Scientist: What surface does this minibinder cover on its target, the biotin/lipoyl attachment domain-containing protein from Cellulophaga?

Colleague: It covers two largely hydrophobic patches. The binder's first helix lies along a face built mostly from strands, while its second and third helices hold a helical stretch of the target. All the structures and changes in binding here come from computation, not measurement.

Scientist: The target sequence is MKTYVVSVNDEEITVNSKEVSKLNIVKDSDEEYHILEDNKKYNAKLISANFLEKTLKVEVNGNSYTIAIADEYDQMVKKMGLLAVNTKKEKNINAPMPGLILDILVTEGQEVKEGEQVLVLSAMKMENIITAPSDGVVSVVNVAKDDAVEKGQLLIEIA

The 88-residue starting binder is SPLSIYGLGLKIFLKMEPYMTKEQAREMMRAYIASLEMVLDLGDDELFDEFVRFVRREIREARRQFEGELDDFLDEMERMVDEVERRR

Here is the predicted structure of the unmutated complex.
């Protein structure tokens, strides 16, 4: 039994191969099918298929649907890609707004905890305390006291 | 219903999916090992365990599908999985 994530017009559900085998789907011709479900008949036509990208386009009772299929490996690769992006995003500390660096409270090599204060940014006539987004070790401090920074500018890297 | 159009698409796909050649199976297994090494570098233990279980299952299925004709290659793939797991 294998589990798939099936998307129809950007809405996903998880489907296992055993549930699919129970569907009453009859092939009428090379590209035409009908589905019998809950005493109803649905007419379907396969418009196109791309097996490398695992996508199908079907027409059911006159309505067009784009179907994408993710097998188990595709699902795990997606998780891996999301983890890589989130880990990198979680560890970098970027300026939330333009301002002046008033103080840097950490040094390269310093171990920090999530929520620990790492620098002070003067913006909008206020001192803004910037904190570590996660546990880690400060790997690079990309700015110095009195530097002017822009929104989104990389300030501190945590490893 | 959640099974009507979703199930149709999957059923059509599975029925029309071509069988893999021996060489395609070898390339896919190499890709699995490469992916397992990438997950090791990310440091997520739960995802790594999931990948290991997946790769070992795929090796077992390939032994069955090719009726022993790939067993020397698949033995090497199992050794590579064991090696990656030890580096964790």
């Amino acid at each position: 039994m294998k589990t798939y994530v099936v998307s129809v017009n950007d809405e996903e559900i998880t489907v296992n191969s055993k549930e699919v085998s129970k569907l009453n789907i009859v092939k009428d011709s090379d590209e035409e099918y009908h589905i019998l479900e809950d005493n109803k008949k649905y007419n379907a036509k396969l418009i196109s298929a791309n097996f490398l990208e695992k996508t199908l386009k079907v027409e059911v009772n006159g309505n067009s649907y784009t179907i994408a299929i993710a097998d188990e490996y595709d699902q795990m690769v997606k998780k891996m890609g999301l983890l890589a992006v989130n880990t990198k995003k979680e560890k970098n500390i970027n300026a939330p707004m333009p301002g002046l660096i008033l103080d840097i409270l950490v040094t390269e090599g310093q171990e920090v905890k999530e929520g620990e204060q790492v620098l002070v940014l003067s913006a909008m006539k206020m001192e803004n305390i910037i904190t570590a987004p996660s546990d880690g070790v400060v790997s690079v401090v990309n700015v110095a006291k009195d530097d002017a920074v822009e929104k989104g500018q990389l300030l501190i890297e945590i490893a | 219903s959640p099974l009507s159009i979703y199930g149709l698409g999957l059923k059509i796909f599975l029925k029309m999916e071509p069988y893999m050649t021996k060489e395609q199976a070898r390339e896919m297994m190499r890709a699995y090992i490469a992916s397992l090494e990438m997950v090791l570098d990310l440091g997520d233990d739960e995802l790594f365990d999931e990948f290991v279980r997946f790769v070992r299952r795929e090796i077992r299925e390939a032994r069955r599908q090719f009726e022993g004709e790939l067993d020397d290659f698949l033995d090497e793939m199992e050794r590579m999985v064991d090696e990656v797991e030890r580096r964790r």

What happens with S35L/F54N? Binder S35, in helix 2, rests against target Y73 and hydrogen-bonds to it, while F54, in helix 3, touches target E72, Y73 and M76.

Colleague: Computed binding goes down sharply, so the start remains the running best. L35 reaches target Y73, M76, V77 and M80 but cannot make the hydrogen bond, and N54 only grazes target E72 and M76. Losing that bond, the aromatic ring or both probably outweighs the added packing.

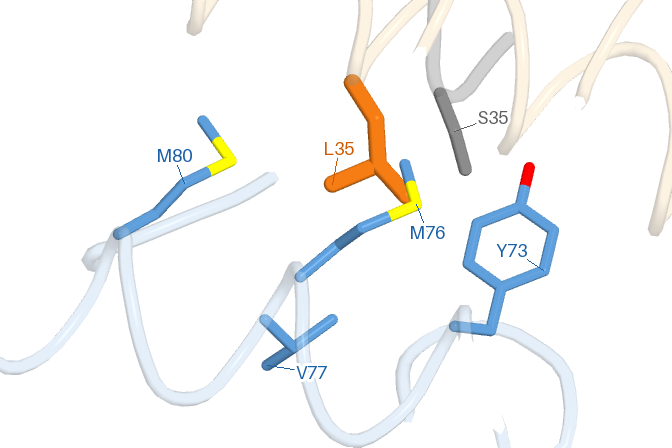
Binder S35L is shown with target Y73, M76, V77 and M80, with the old side chain gray, the new one orange and target residues blue. In every panel, a dashed line is a polar contact in that particular model; the description keeps to bonds found in a majority of the models.

Scientist: What about S4R/F51R? Binder S4, in helix 1, brushes target I35 and E37, and binder F51, in helix 3, sits against target Y73 and M76.

Colleague: The pair scores far below the running best and is dropped. The variant cannot be placed reliably on the target, so there are no new contacts to interpret. Putting a charge into the hydrophobic contact at binder position 51 may be costly, but S4R could contribute too.

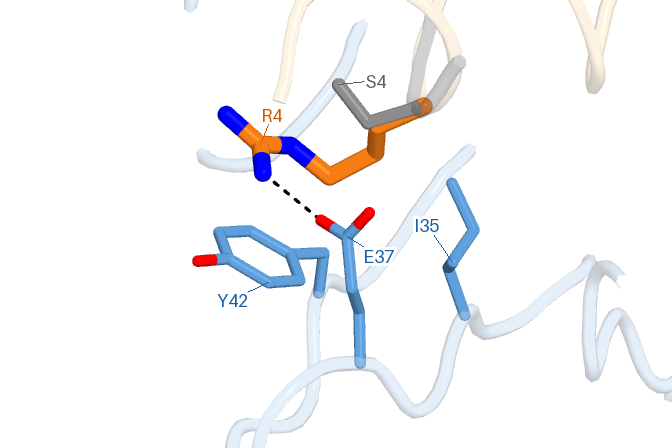
Binder S4R is shown with target I35, E37 and Y42.

Scientist: How does I12E/S35V fare? Binder I12, in helix 1, touches target Y33, L46 and L56, and S35 has its hydrogen bond to target Y73.

Colleague: It is predicted to destabilize the complex, and neither change stays. E12 hydrogen-bonds to target Y33 but loses both leucines, whose nonpolar surface likely suits a carboxylate poorly. V35 meets target Y73, V77 and M80, again without serine's hydrogen bond. Either trade could explain the decline.

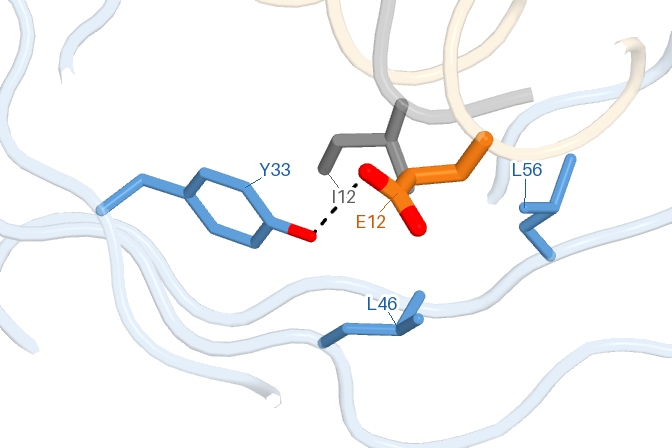
Binder I12E is shown with target Y33, L46 and L56.

Scientist: And L3Y/Y32T? Binder L3, in helix 1, hardly reaches target V15, while Y32, in helix 2, leans on target Y73.

Colleague: This is expected to be a much weaker binder, so it is set aside. Y3 picks up target I13, and T32 still touches target Y73, so the contacts do not explain the drop. Threonine may be a poor substitute for a broad ring, though this step cannot separate the two changes.

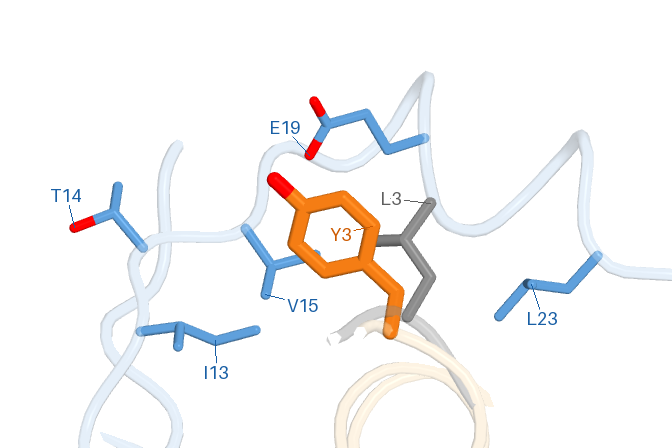
Binder L3Y is shown with target I13, T14, V15, E19 and L23.

Scientist: What does A31P/L47F do? Binder A31, in helix 2, skims target Y73, and L47, in helix 3, lies against target K79 and M80.

Colleague: It is predicted to stabilize the complex, and both changes enter the running best. P31 settles against target Y73, while F47 keeps leucine's partners and adds target M76 and L83. Elsewhere, binder M16 shifts from target L46 to A49, and binder D44 loses target L83. The ring plausibly covers more of the target's methionine-rich helix, but the proline may share the credit.

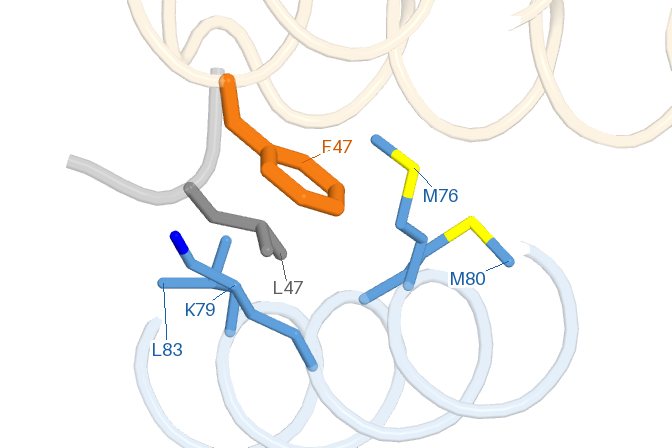
Binder L47F is shown with target M76, K79, M80 and L83.

Scientist: From that design, what about F54L alone? The binder's ring there contacts target E72, Y73 and M76.

Colleague: Computed binding goes down, so F54 stays. Leucine touches the same residues, but like charges now sit close together: binder R57 near target K2, and binder E58 near target E72. The larger, flat ring may fill this site better and keep the neighboring charges in register. That would also fit the earlier step containing F54N.

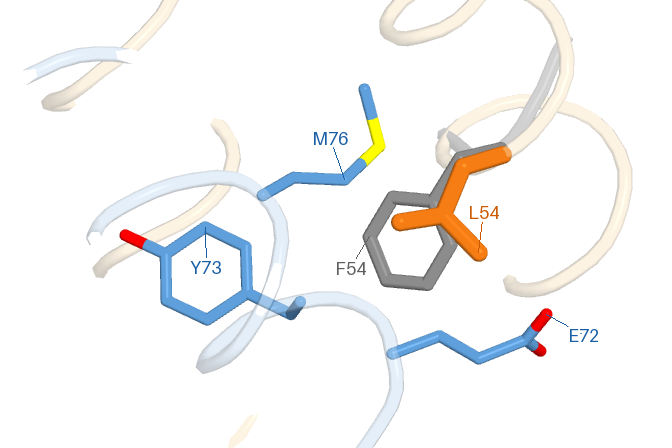
Binder F54L is shown with target E72, Y73 and M76.

Scientist: Binder M16, in helix 1, now touches target A49 and F51. How does M16L compare?

Colleague: It scores below the running best and is not kept. L16 holds on to target F51 but loses A49. Both side chains are hydrophobic, so shape is the likely difference: unbranched, flexible methionine can span a gap that the shorter leucine cannot.

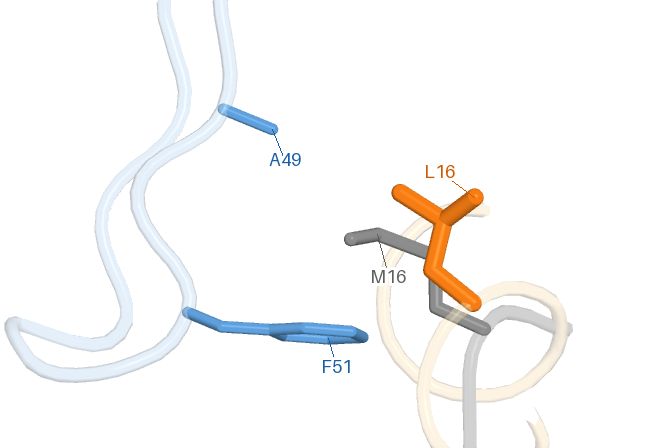
Binder M16L is shown with target A49 and F51.

Scientist: What follows from M38R, where the binder's helix 2 methionine rests on target M80?

Colleague: Computed binding is essentially unchanged, and the running best keeps M38. R38 still lies against target M80. Arginine's hydrocarbon stem can probably stand in for methionine while its charged tip stays in water.

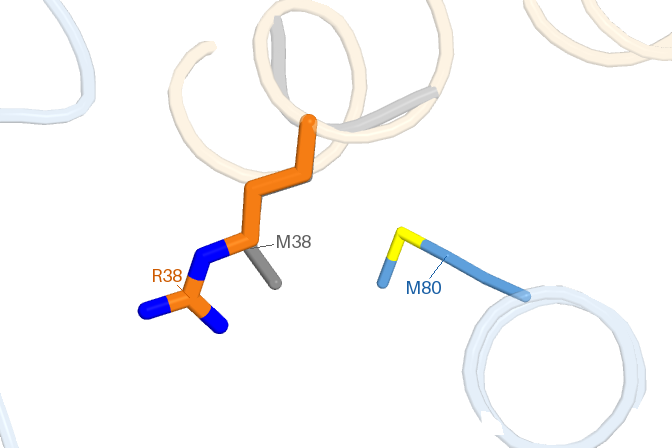
Binder M38R is shown with target M80, with the old binder laid onto the new pose.

Scientist: And L3A? In the running best, binder L3 makes only glancing contact with target I13 and L23.

Colleague: The two designs score about level, so L3 remains. A3 has no consistent contact with the target, which suggests that the leucine contributes little to the interface.

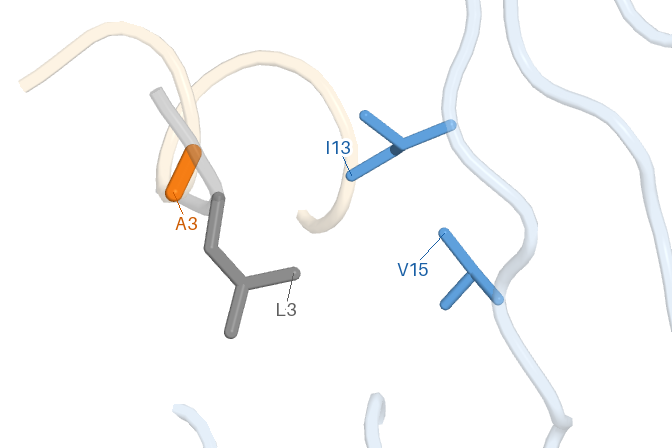
Binder L3A is shown with target I13 and V15.

Scientist: What about G9A? Binder G9, in helix 1, makes light contact with target L56, I67 and I69.

Colleague: That change is predicted to destabilize the complex greatly, and glycine stays. A9 presses on target I67, while neighboring binder L10 loses target V6. The helix probably lies so near the strands that even a methyl group disturbs its seating. A residue with little contact can matter because it takes up so little room.

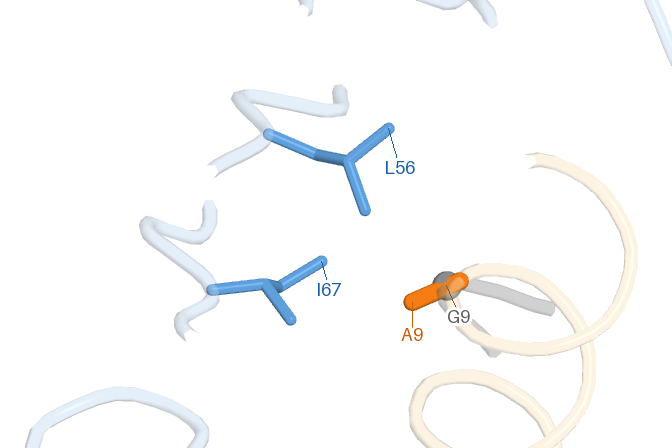
Binder G9A is shown with target L56 and I67.

Scientist: How does L8R/M38G come out? Binder L8, in helix 1, sits among target I25, Y33 and I35, and M38 touches target M80.

Colleague: It scores far below the running best and is discarded. R8 forms a salt bridge with target E37 and touches target I35 and Y42, but leaves I25 and Y33. G38 scarcely reaches target M80, and binder S4 loses its hydrogen bond to target E37. The new salt bridge apparently cannot repay these losses, though each change's share is unknown.

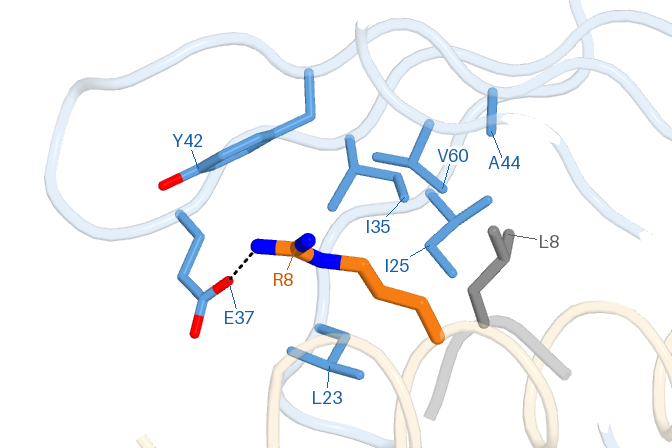
Binder L8R is shown with target L23, I25, I35, E37, Y42, A44 and V60.

Scientist: What happens with L14R/F47G? Binder L14, in helix 1, contacts target Y4, and F47 covers target M76, K79, M80 and L83.

Colleague: Computed binding goes down steeply, so both are left behind. No dependable bound arrangement emerges, leaving the new contacts unknown. Glycine removes the ring and tends to loosen a helix, while arginine brings charge to a nonpolar contact. Either might be responsible.

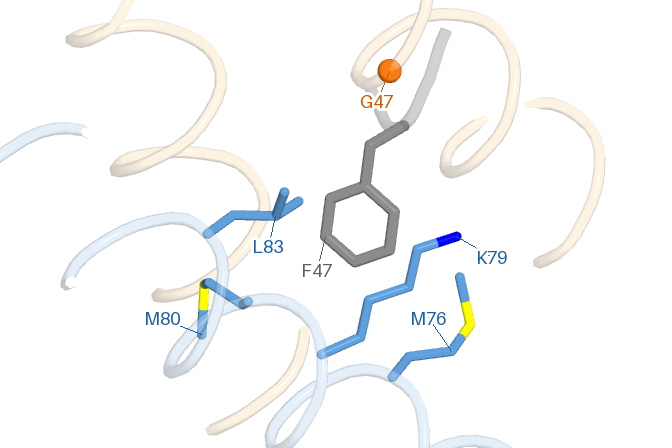
Binder F47G is shown with target M76, K79, M80 and L83, with the variant laid onto the earlier design's pose.

Scientist: Binder K11, in helix 1, lies along target V20 and I25. What does K11F do?

Colleague: The variant is expected to be a stronger binder and becomes the running best. F11 keeps target V20 and I25 and adds Y33. Lysine seems to serve here mainly through its hydrocarbon stem, so a ring likely suits the patch by offering more nonpolar surface without a charge.

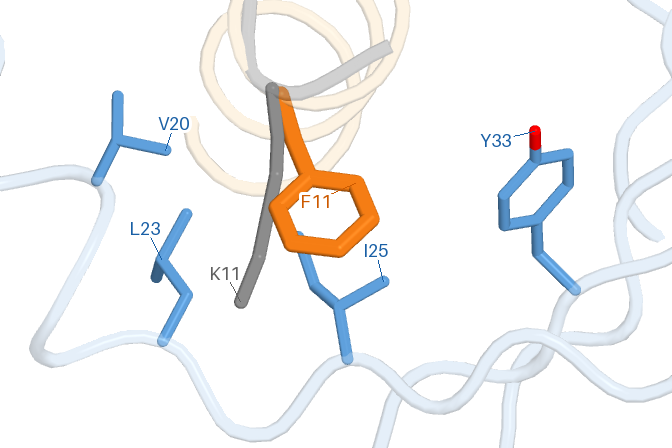
Binder K11F is shown with target V20, L23, I25 and Y33.

Scientist: What about I5Y/Y6H, both in helix 1? Binder I5 touches target V8, V60 and Y65. Binder Y6 touches target V6, V8, E11, E12 and I13, and hydrogen-bonds to the E11 backbone.

Colleague: Predicted binding holds about steady, so the running best is unchanged. Y5 keeps isoleucine's partners. H6 preserves the backbone hydrogen bond and exchanges target E12 for S7. Each replacement appears to do the old job, with nonpolar packing at position 5 and a hydrogen-bonding ring at position 6, although offsetting effects are possible.

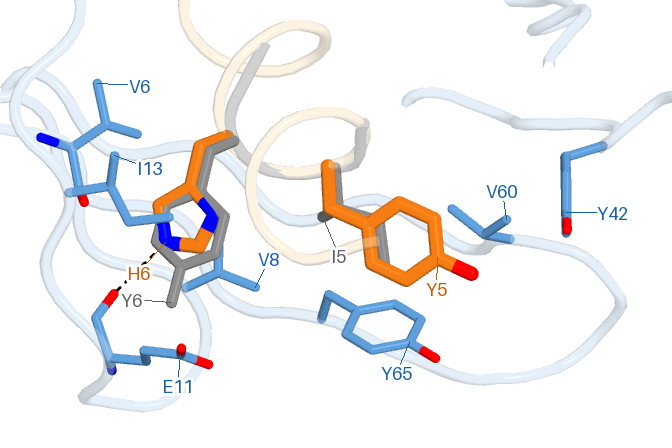
Binder I5Y/Y6H is shown with target V6, V8, E11, I13, Y42, V60 and Y65.

Scientist: How does F47W fare, given that binder F47 touches target M76, K79, M80 and L83?

Colleague: It is expected to be a weaker binder, and F47 stays. W47 retains target M76, K79 and L83 but loses M80, and the salt bridge from binder E50 to target K79 disappears. The bulkier ring probably cannot sit as phenylalanine does without disturbing its neighbors.

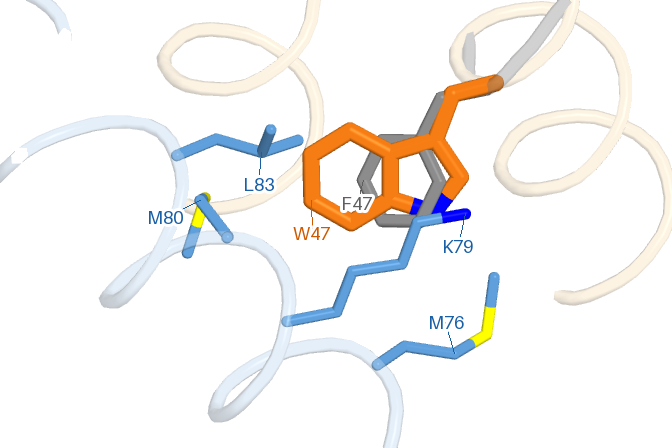
Binder F47W is shown with target M76, K79, M80 and L83.

Scientist: Which design is best overall?

Colleague: The one carrying K11F/A31P/L47F. It scores far above the start, and its interface is predicted with confidence. Its sequence is SPLSIYGLGLFIFLKMEPYMTKEQAREMMRPYIASLEMVLDLGDDEFFDEFVRFVRREIREARRQFEGELDDFLDEMERMVDEVERRR

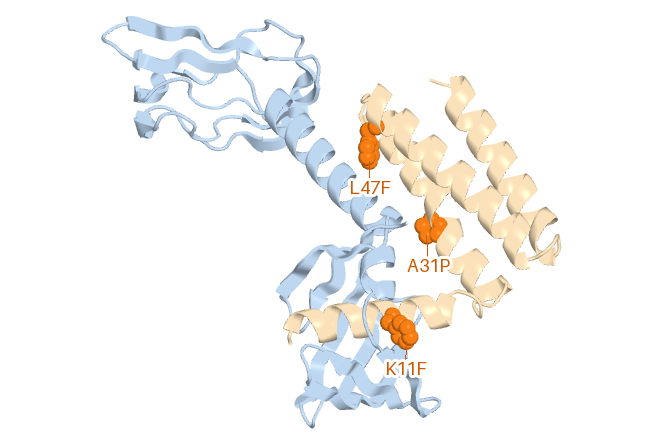
The whole final complex is shown with the target pale blue, the binder pale orange and the K11F/A31P/L47F side chains as orange spheres.

Scientist: So what does this target want from a binder?

Colleague: On the target's strands, the predictions favor a closely seated hydrophobic helix. Binder I5, L8, L10, I12, F13 and L14 supply nonpolar packing, with a hydrogen-bonding ring at position 6. Single changes support glycine at 9, phenylalanine at 11 and the reach of methionine at 16.

Along the target helix from Y73 to L83, they favor aromatic side chains that fit: phenylalanine over tryptophan at binder position 47, and over leucine at 54. Binder P31, Y32, F51 and the hydrogen-bonding S35 sit around target Y73, though their support comes only from paired changes. Binder E50, R57 and E61 add salt bridges to target K79, E72 and K2, respectively.

Binder position 3 tolerates alanine, and 38 tolerates arginine. The predictions argue against crowding position 9 or shrinking the rings that face the target helix and, less directly, against putting charge at binder positions 8, 12, 14 and 51.